Client: The target is a bacterial phosphoribosylglycinamide formyltransferase: MSASGGLKIAVFASGRGSNVRALADAIQAGIISNSTLSLVVSNNSICGALEFARQRNIPALHISRSQFRTDGEFTASLLITLGNFGVNFIALAGYMKKLPVELVKAFKNRIVNIHPALLPEFGGKGMYGMNVHNAVIERGVKVSGATVHLVDEEYDTGPIVLQERVEVLPSDTPESLAEKVLHVEHRLYPKAISLFAMGKVHVRGKEIIIYE

The starting minibinder is: GFTLEEIQQKADHLVNGFRNLGIVENDPEVAKKVIRGFVALVFPNLREKVSEEKYKEYRKRVVDVFIRYAKDIEDPEAKKALDDLIEEILKAQS

A model of the two together, with the target as the first chain:
Amino acid sequence: MSASGGLKIAVFASGRGSNVRALADAIQAGIISNSTLSLVVSNNSICGALEFARQRNIPALHISRSQFRTDGEFTASLLITLGNFGVNFIALAGYMKKLPVELVKAFKNRIVNIHPALLPEFGGKGMYGMNVHNAVIERGVKVSGATVHLVDEEYDTGPIVLQERVEVLPSDTPESLAEKVLHVEHRLYPKAISLFAMGKVHVRGKEIIIYE
Amino acid sequence: GFTLEEIQQKADHLVNGFRNLGIVENDPEVAKKVIRGFVALVFPNLREKVSEEKYKEYRKRVVDVFIRYAKDIEDPEAKKALDDLIEEILKAQS
Repeated sequence: MSASGGLKIAVFASGRGSNVRALADAIQAGIISNSTLSLVVSNNSICGALEFARQRNIPALHISRSQFRTDGEFTASLLITLGNFGVNFIALAGYMKKLPVELVKAFKNRIVNIHPALLPEFGGKGMYGMNVHNAVIERGVKVSGATVHLVDEEYDTGPIVLQERVEVLPSDTPESLAEKVLHVEHRLYPKAISLFAMGKVHVRGKEIIIYE
Repeated sequence: GFTLEEIQQKADHLVNGFRNLGIVENDPEVAKKVIRGFVALVFPNLREKVSEEKYKEYRKRVVDVFIRYAKDIEDPEAKKALDDLIEEILKAQS
């Protein structure tokens, strides 16, 4: 991180982007200190996340792999754009595409994702959105939650930054569980990113050390 | 767009990102792949849209951005990696 500044955050999203709103609100409220939401990027030209960003006068760009002939051209376009906005930190918020490996390496320890389960449980291929909550209910477990983790070369297994548990009641449906978990996400994600903004997160291999 | 200022700005933005992230120092091979991707993105598109004379001028201006950036690299191995790539780009132009 730059020694003199907080975070210049780009949020990548594919859909409605309720976590984009939660992060924008947290920055505006000062919960994430010395930081700006500099850019919202989506692979979809029309989506709630981009609409929200425009309504808040946050730069909003559609950049998708399909616009380019090669992975190298796509990666260069992303880095040109991120450089233009001075971005030093990336938050994934329902982003349904893999980031180019070169981008992940360039932003080593500067990319986070939030997952609506207690990783490593209910992670992996196909475990996104409602699929996670359906699986939790079907298995009959009594605890779920949300996980914020770093994104590295092996995206699904990056070090865990923070987790928070959510009780699964016998009366819960996938939908009621999803709502409870989303409420936790909206609190947990800003909290995790604020730790990066304050310089409190240190990475040793696959371990996260959070200071005071 | 395809004005000289726009092309140079794209190169400047890429270099700004590299400085902010320390890409060349931390992983010169990643830096080289990204610059190759940038060249692949910009040069053919530009060549299609402007005269050959303007293409050569704009290409030279982009390469100059990378040359100036290479002068700022303190780590000798990182600097050599970038200098070698710049030479590669220049040789691709006859």

How does it sit?

Consultant: Its first two helices lie against a mostly helical patch of the target. Binder Leu14, Val34 and Phe38 cover target Ala76, Leu79 and Ile80. To one side, binder Leu21 meets target Ala106, Phe107 and Arg110; to the other, binder Leu41 meets target Phe68, Glu73 and Ser77. All structures and effects on binding here are computed, not measured, and may be mistaken.

Client: With that as the template, what about F38T+A40R? In the binder's second helix, Phe38 rests on target Ile80 and Ala40 on target Glu73.

Consultant: Predicted binding is reduced, and the mutant has no reliable pose. Threonine may cover Ile80 too poorly, but either substitution could be responsible.

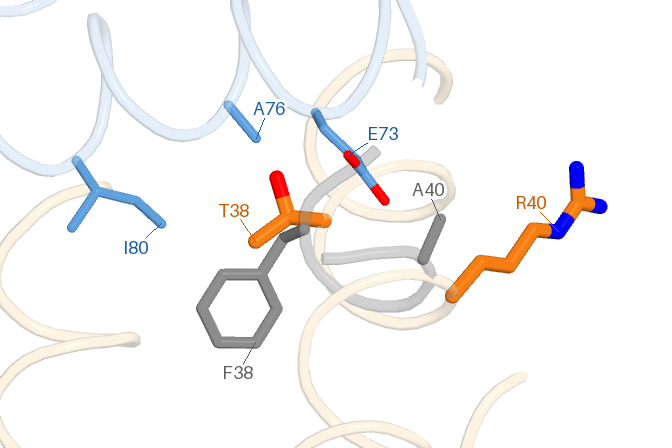
F38T+A40R near target Glu73, Ala76 and Ile80, with old side chains gray, new ones orange and target residues blue. Here and below, any dashes link polar atoms that lie close in one sampled model; only those that persist from model to model count as bonds in the text.

Client: And N20H? Asn20, in the binder's first helix, just grazes target Arg110.

Consultant: It is predicted to diminish binding. The model cannot place this mutant with confidence, and so faint an original contact does not explain why.

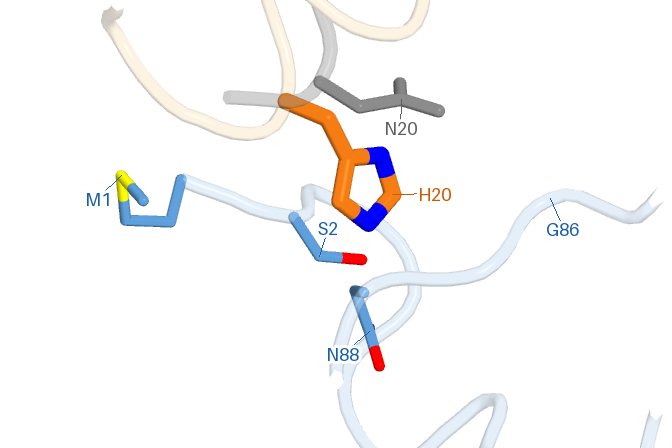
N20H with target Met1, Ser2, Gly86 and Asn88.

Client: Leu14, in the same helix, sits against target Leu79 and Ile80. What does L14F do?

Consultant: Predicted binding is reduced, with no dependable pose. Phenylalanine is still hydrophobic, but its rigid ring may not fit where a branched leucine does.

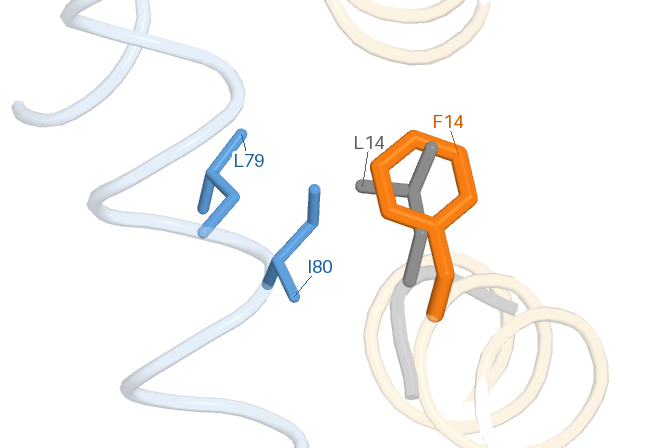
L14F beside target Leu79 and Ile80.

Client: What about L14Y+V30I? Besides Leu14, that changes second-helix Val30, which touches target Glu102 and Lys105.

Consultant: The pair is predicted to diminish binding greatly, and the placement is uncertain. Another ring at position 14 is a plausible cause, though the larger Ile30 may contribute.

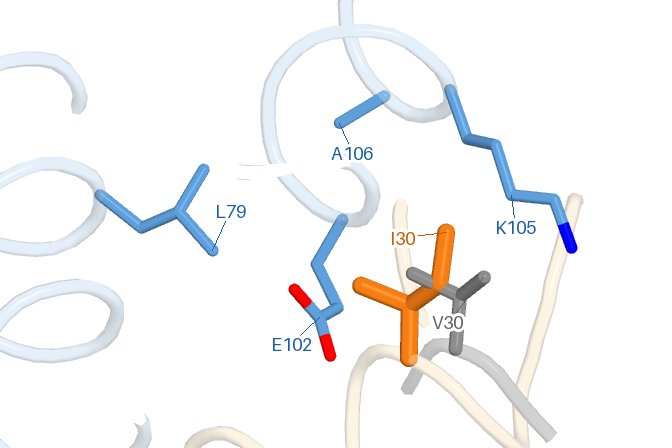
V30I with target Leu79, Glu102, Lys105 and Ala106.

Client: Binder Lys33, also in the second helix, forms a salt bridge with target Glu102. How does K33R fare?

Consultant: Predicted binding is reduced, and no convincing pose emerges. Arginine keeps the positive charge, so its broader, flat tip may be the difficulty.

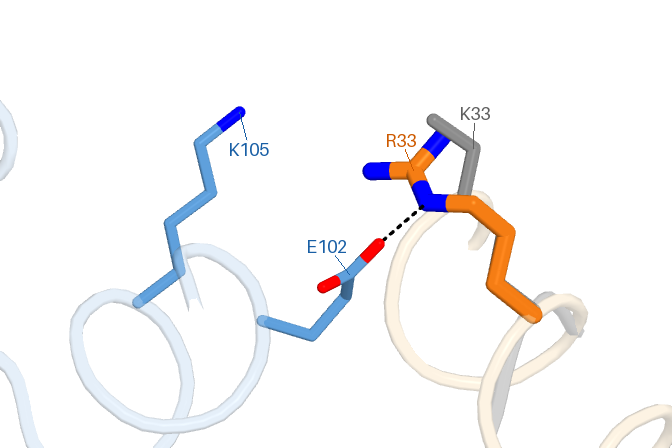
K33R near target Glu102 and Lys105.

Client: And F38Y, at the binder ring that rests on target Ile80?

Consultant: That is predicted to diminish binding, leaving the pose unresolved. The added hydroxyl may be costly to bury in nonpolar surroundings.

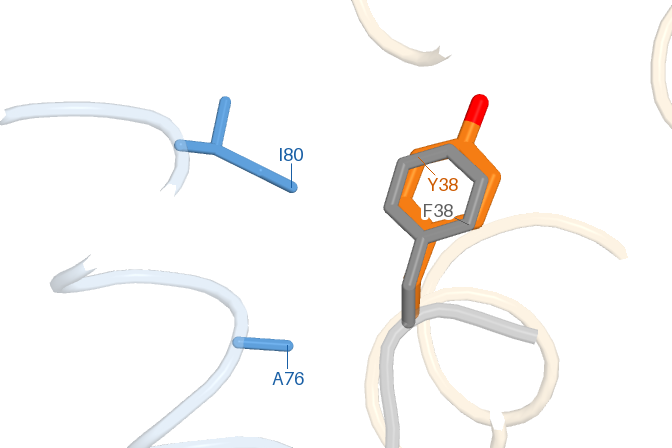
F38Y beside target Ala76 and Ile80.

Client: Gly22, in the loop between those binder helices, has no lasting target contact. What happens with G22D?

Consultant: Predicted binding is greatly improved, and this mutant becomes the template. Asp22 makes no stable contact either, and binder Leu21 loses its contact with target Ala106, so the contacts do not account for the gain. Replacing a flexible glycine might steady the loop.

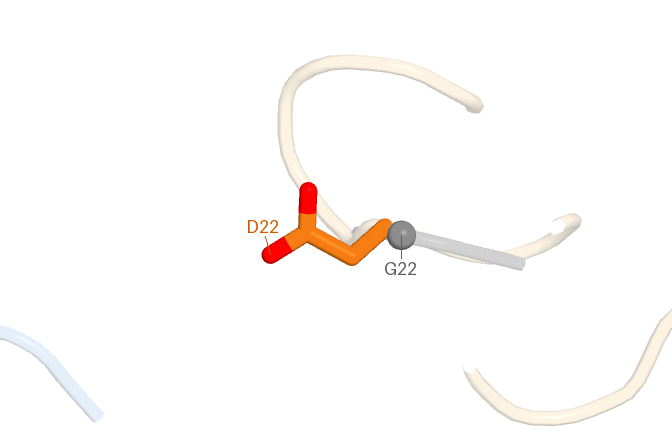
G22D, with no target residue close enough to draw.

Client: What about N20M+L21P? Binder Asn20 now brushes target Gly86, Val87 and Arg110, while Leu21 leans on target Phe107 and Arg110.

Consultant: Predicted binding is sharply reduced, with no trustworthy pose. Proline removes leucine's hydrophobic reach and could distort the end of the helix, but its effect cannot be separated from methionine's.

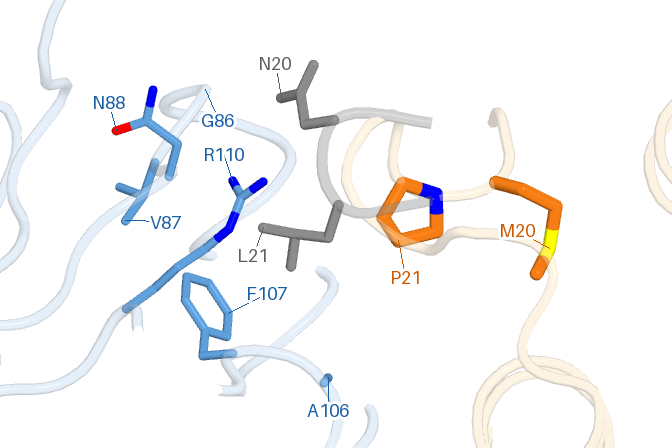
N20M+L21P laid onto the earlier design's pose, with target Gly86, Val87, Asn88, Ala106, Phe107 and Arg110.

Client: Ile23, in the binder's loop, touches target Ala106. What does I23V give?

Consultant: It is predicted to boost binding, so the template now carries G22D+I23V. Valine keeps the Ala106 contact. With one carbon fewer it may settle more easily, though the contacts reveal no clear cause.

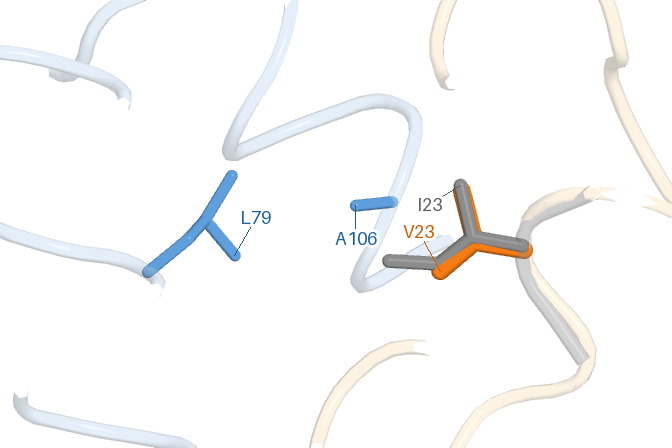
I23V near target Leu79 and Ala106.

Client: And A40E, where the binder's alanine lies against target Glu73?

Consultant: Predicted binding is much reduced. Glu40 only skims target Arg69 and Glu73. It probably gives up a snug contact while bringing two negative charges together without a compensating bond.

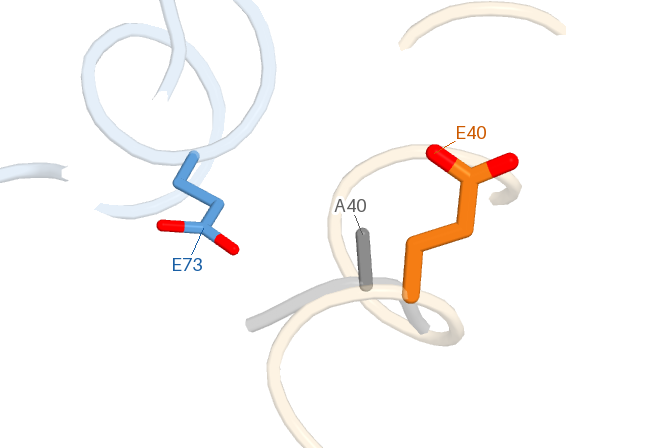
A40E beside target Glu73.

Client: How about L21H+V30T? Binder Leu21 contacts target Asn88, Phe107 and Arg110, and Val30 contacts target Glu102 and Lys105.

Consultant: Together they are predicted to diminish binding severely, and no reliable pose remains. Both swap hydrophobic side chains for more polar ones, which may weaken packing, but their shares are unknown.

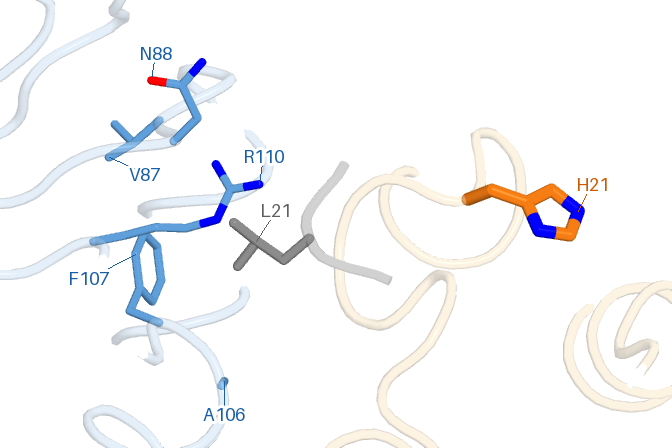
L21H laid onto the earlier design's pose, with target Val87, Asn88, Ala106, Phe107 and Arg110.

Client: Gly17, in the binder's first helix, hardly reaches target Gly83. What about G17M?

Consultant: Predicted binding is reduced. Met17 reaches target Leu79 and Phe107, and binder His13 gains contact with target Gly83, but binder Asn16 loses its hydrogen bond to the Gly83 backbone. The added bulk may shift a helix that needs to lie close.

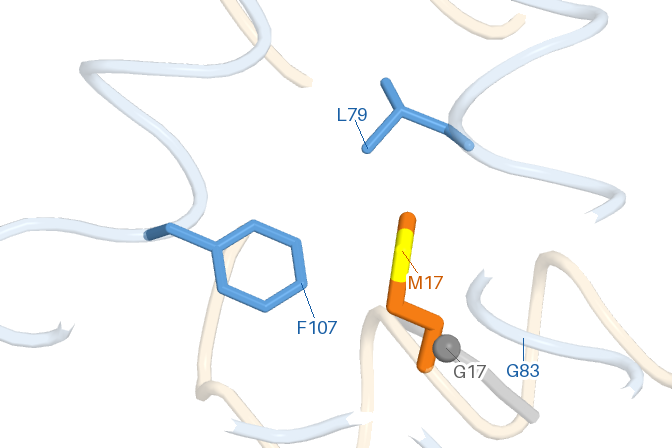
G17M among target Leu79, Gly83 and Phe107.

Client: And L14M, replacing the binder leucine on target Leu79 and Ile80?

Consultant: It is predicted to diminish binding substantially. Met14 keeps Ile80 but trades Leu79 for target Ala76. Binder His13 loses contact with Ile80, although binder Lys33 regains its salt bridge to target Glu102. As with the rings, the likely issue is shape: being hydrophobic is not enough here.

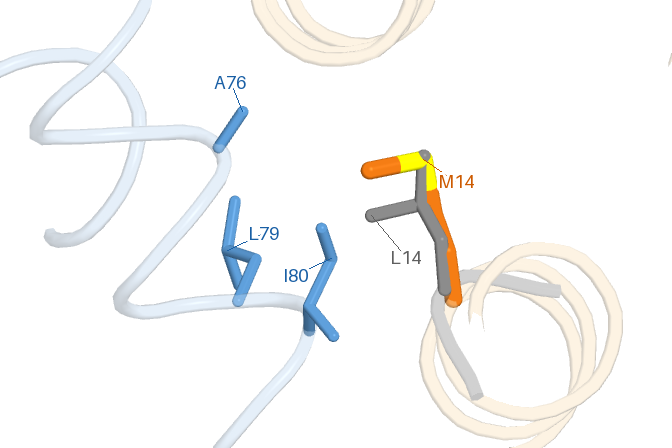
L14M with target Ala76, Leu79 and Ile80.

Client: What about A40E+I73P? Binder Ala40 meets target Glu73, while the binder's own Ile73 sits in a loop with no persistent target contact.

Consultant: Predicted binding is improved, and both substitutions join the template. Glu40 now hydrogen-bonds to target Thr70 and lies against Glu73 despite their like charges, while binder Leu21 recovers target Ala106. Since A40E alone lowers predicted binding on the same template, Pro73 makes the difference between those two mutants. It has no steady target contact, so it may act through the binder's fold. Whether it helps without Glu40 is unknown.

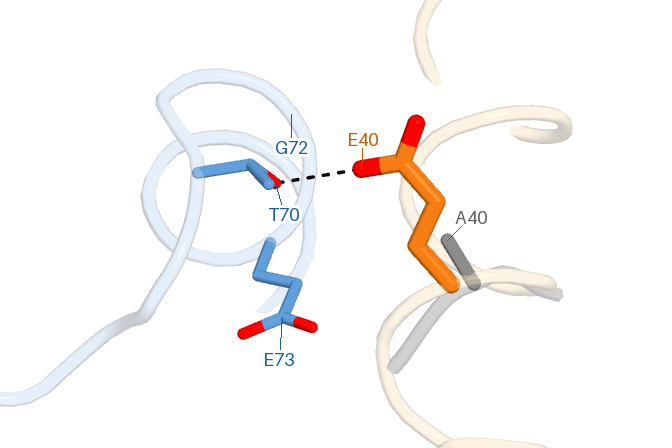
A40E with target Thr70, Gly72 and Glu73.

Client: Leu4, early in the binder's first helix, makes no consistent target contact. What does L4E do?

Consultant: Predicted binding is essentially unchanged, and the template keeps leucine. Glu4 does not engage the target either, which probably explains the indifference.

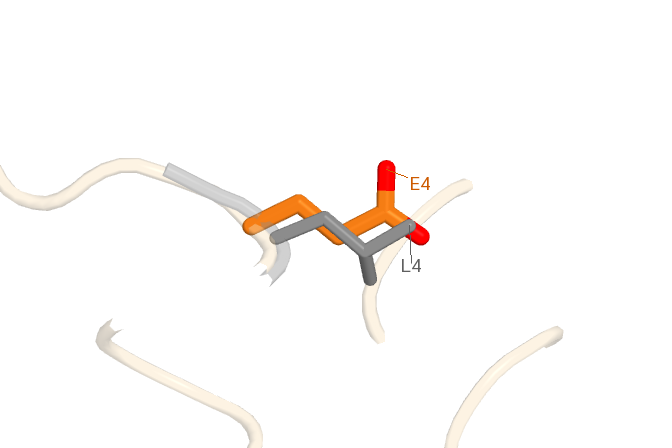
L4E, with no target residue near enough to show.

Client: And K10Y+L14V? In that helix, Lys10 lies on target Ile80, and Leu14 on both Leu79 and Ile80.

Consultant: Predicted binding is markedly reduced. Tyr10 keeps Ile80, but Val14 holds only Leu79. On the binder, His13 exchanges target Ile80 for Gly83, Asn16 loses its bond to Gly83, and Leu21 loses target Arg110. New contacts with target Lys105, from binder Val23 and a salt bridge from binder Asp27, evidently do not compensate. Valine may be too short to span both target residues, though tyrosine could share the blame.

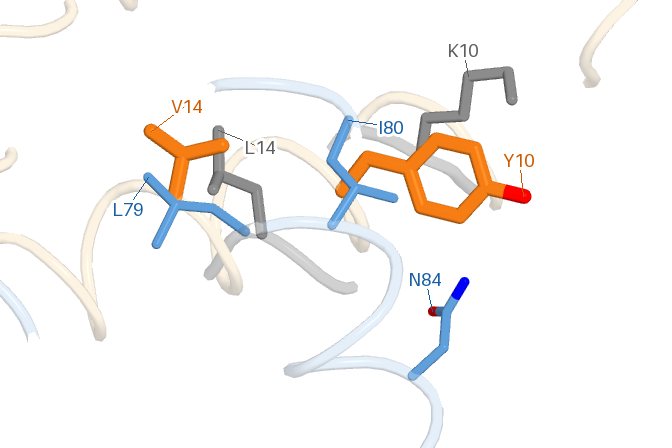
K10Y+L14V near target Leu79, Ile80 and Asn84.

Client: Which design comes out best overall?

Consultant: The one carrying G22D+I23V+A40E+I73P. Its predicted binding is greatly improved over the start, and its interface is modelled with confidence. Its sequence is: GFTLEEIQQKADHLVNGFRNLDVVENDPEVAKKVIRGFVELVFPNLREKVSEEKYKEYRKRVVDVFIRYAKDPEDPEAKKALDDLIEEILKAQS

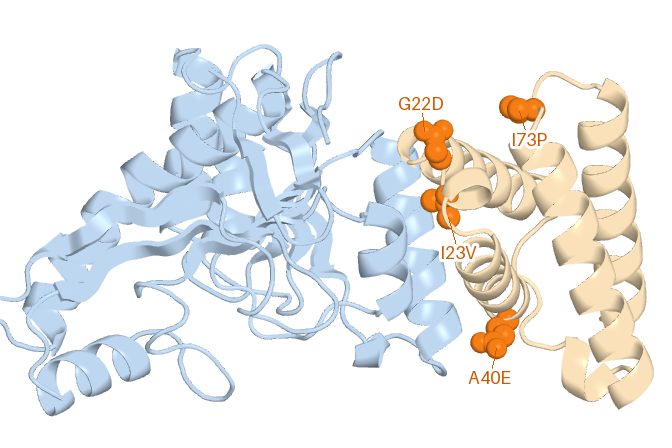
The final complex, with the target pale blue, the binder pale orange and side chains that differ from the start as orange spheres.

Client: So what does this target want from a binder?

Consultant: The predictions favor closely fitted hydrophobic side chains over target Leu79 and Ile80, with leucine at binder position 14, valine at 34 and phenylalanine at 38. Binder Leu21 and Val23 cover the area around target Ala106, Val30 and Lys33 meet target Glu102, and Leu41 lies on target Phe68, Glu73 and Ser77. The evidence for keeping Leu21 and Val30 comes only from paired substitutions, and Val34 and Leu41 are never varied.

Hydrogen bonds complete the modelled interface: binder His13 to target Asn84, Asn16 to the backbone of target Gly83, Glu40 to target Thr70, and the backbone of Pro44 to target Arg69. In the binder's loops, the predictions favor Asp22, and Pro73 alongside Glu40, although neither loop residue steadily touches the target.

They argue against rings or methionine at binder position 14, methionine in place of Gly17, histidine at 20, arginine at 33, tyrosine at 38, and Glu40 without Pro73.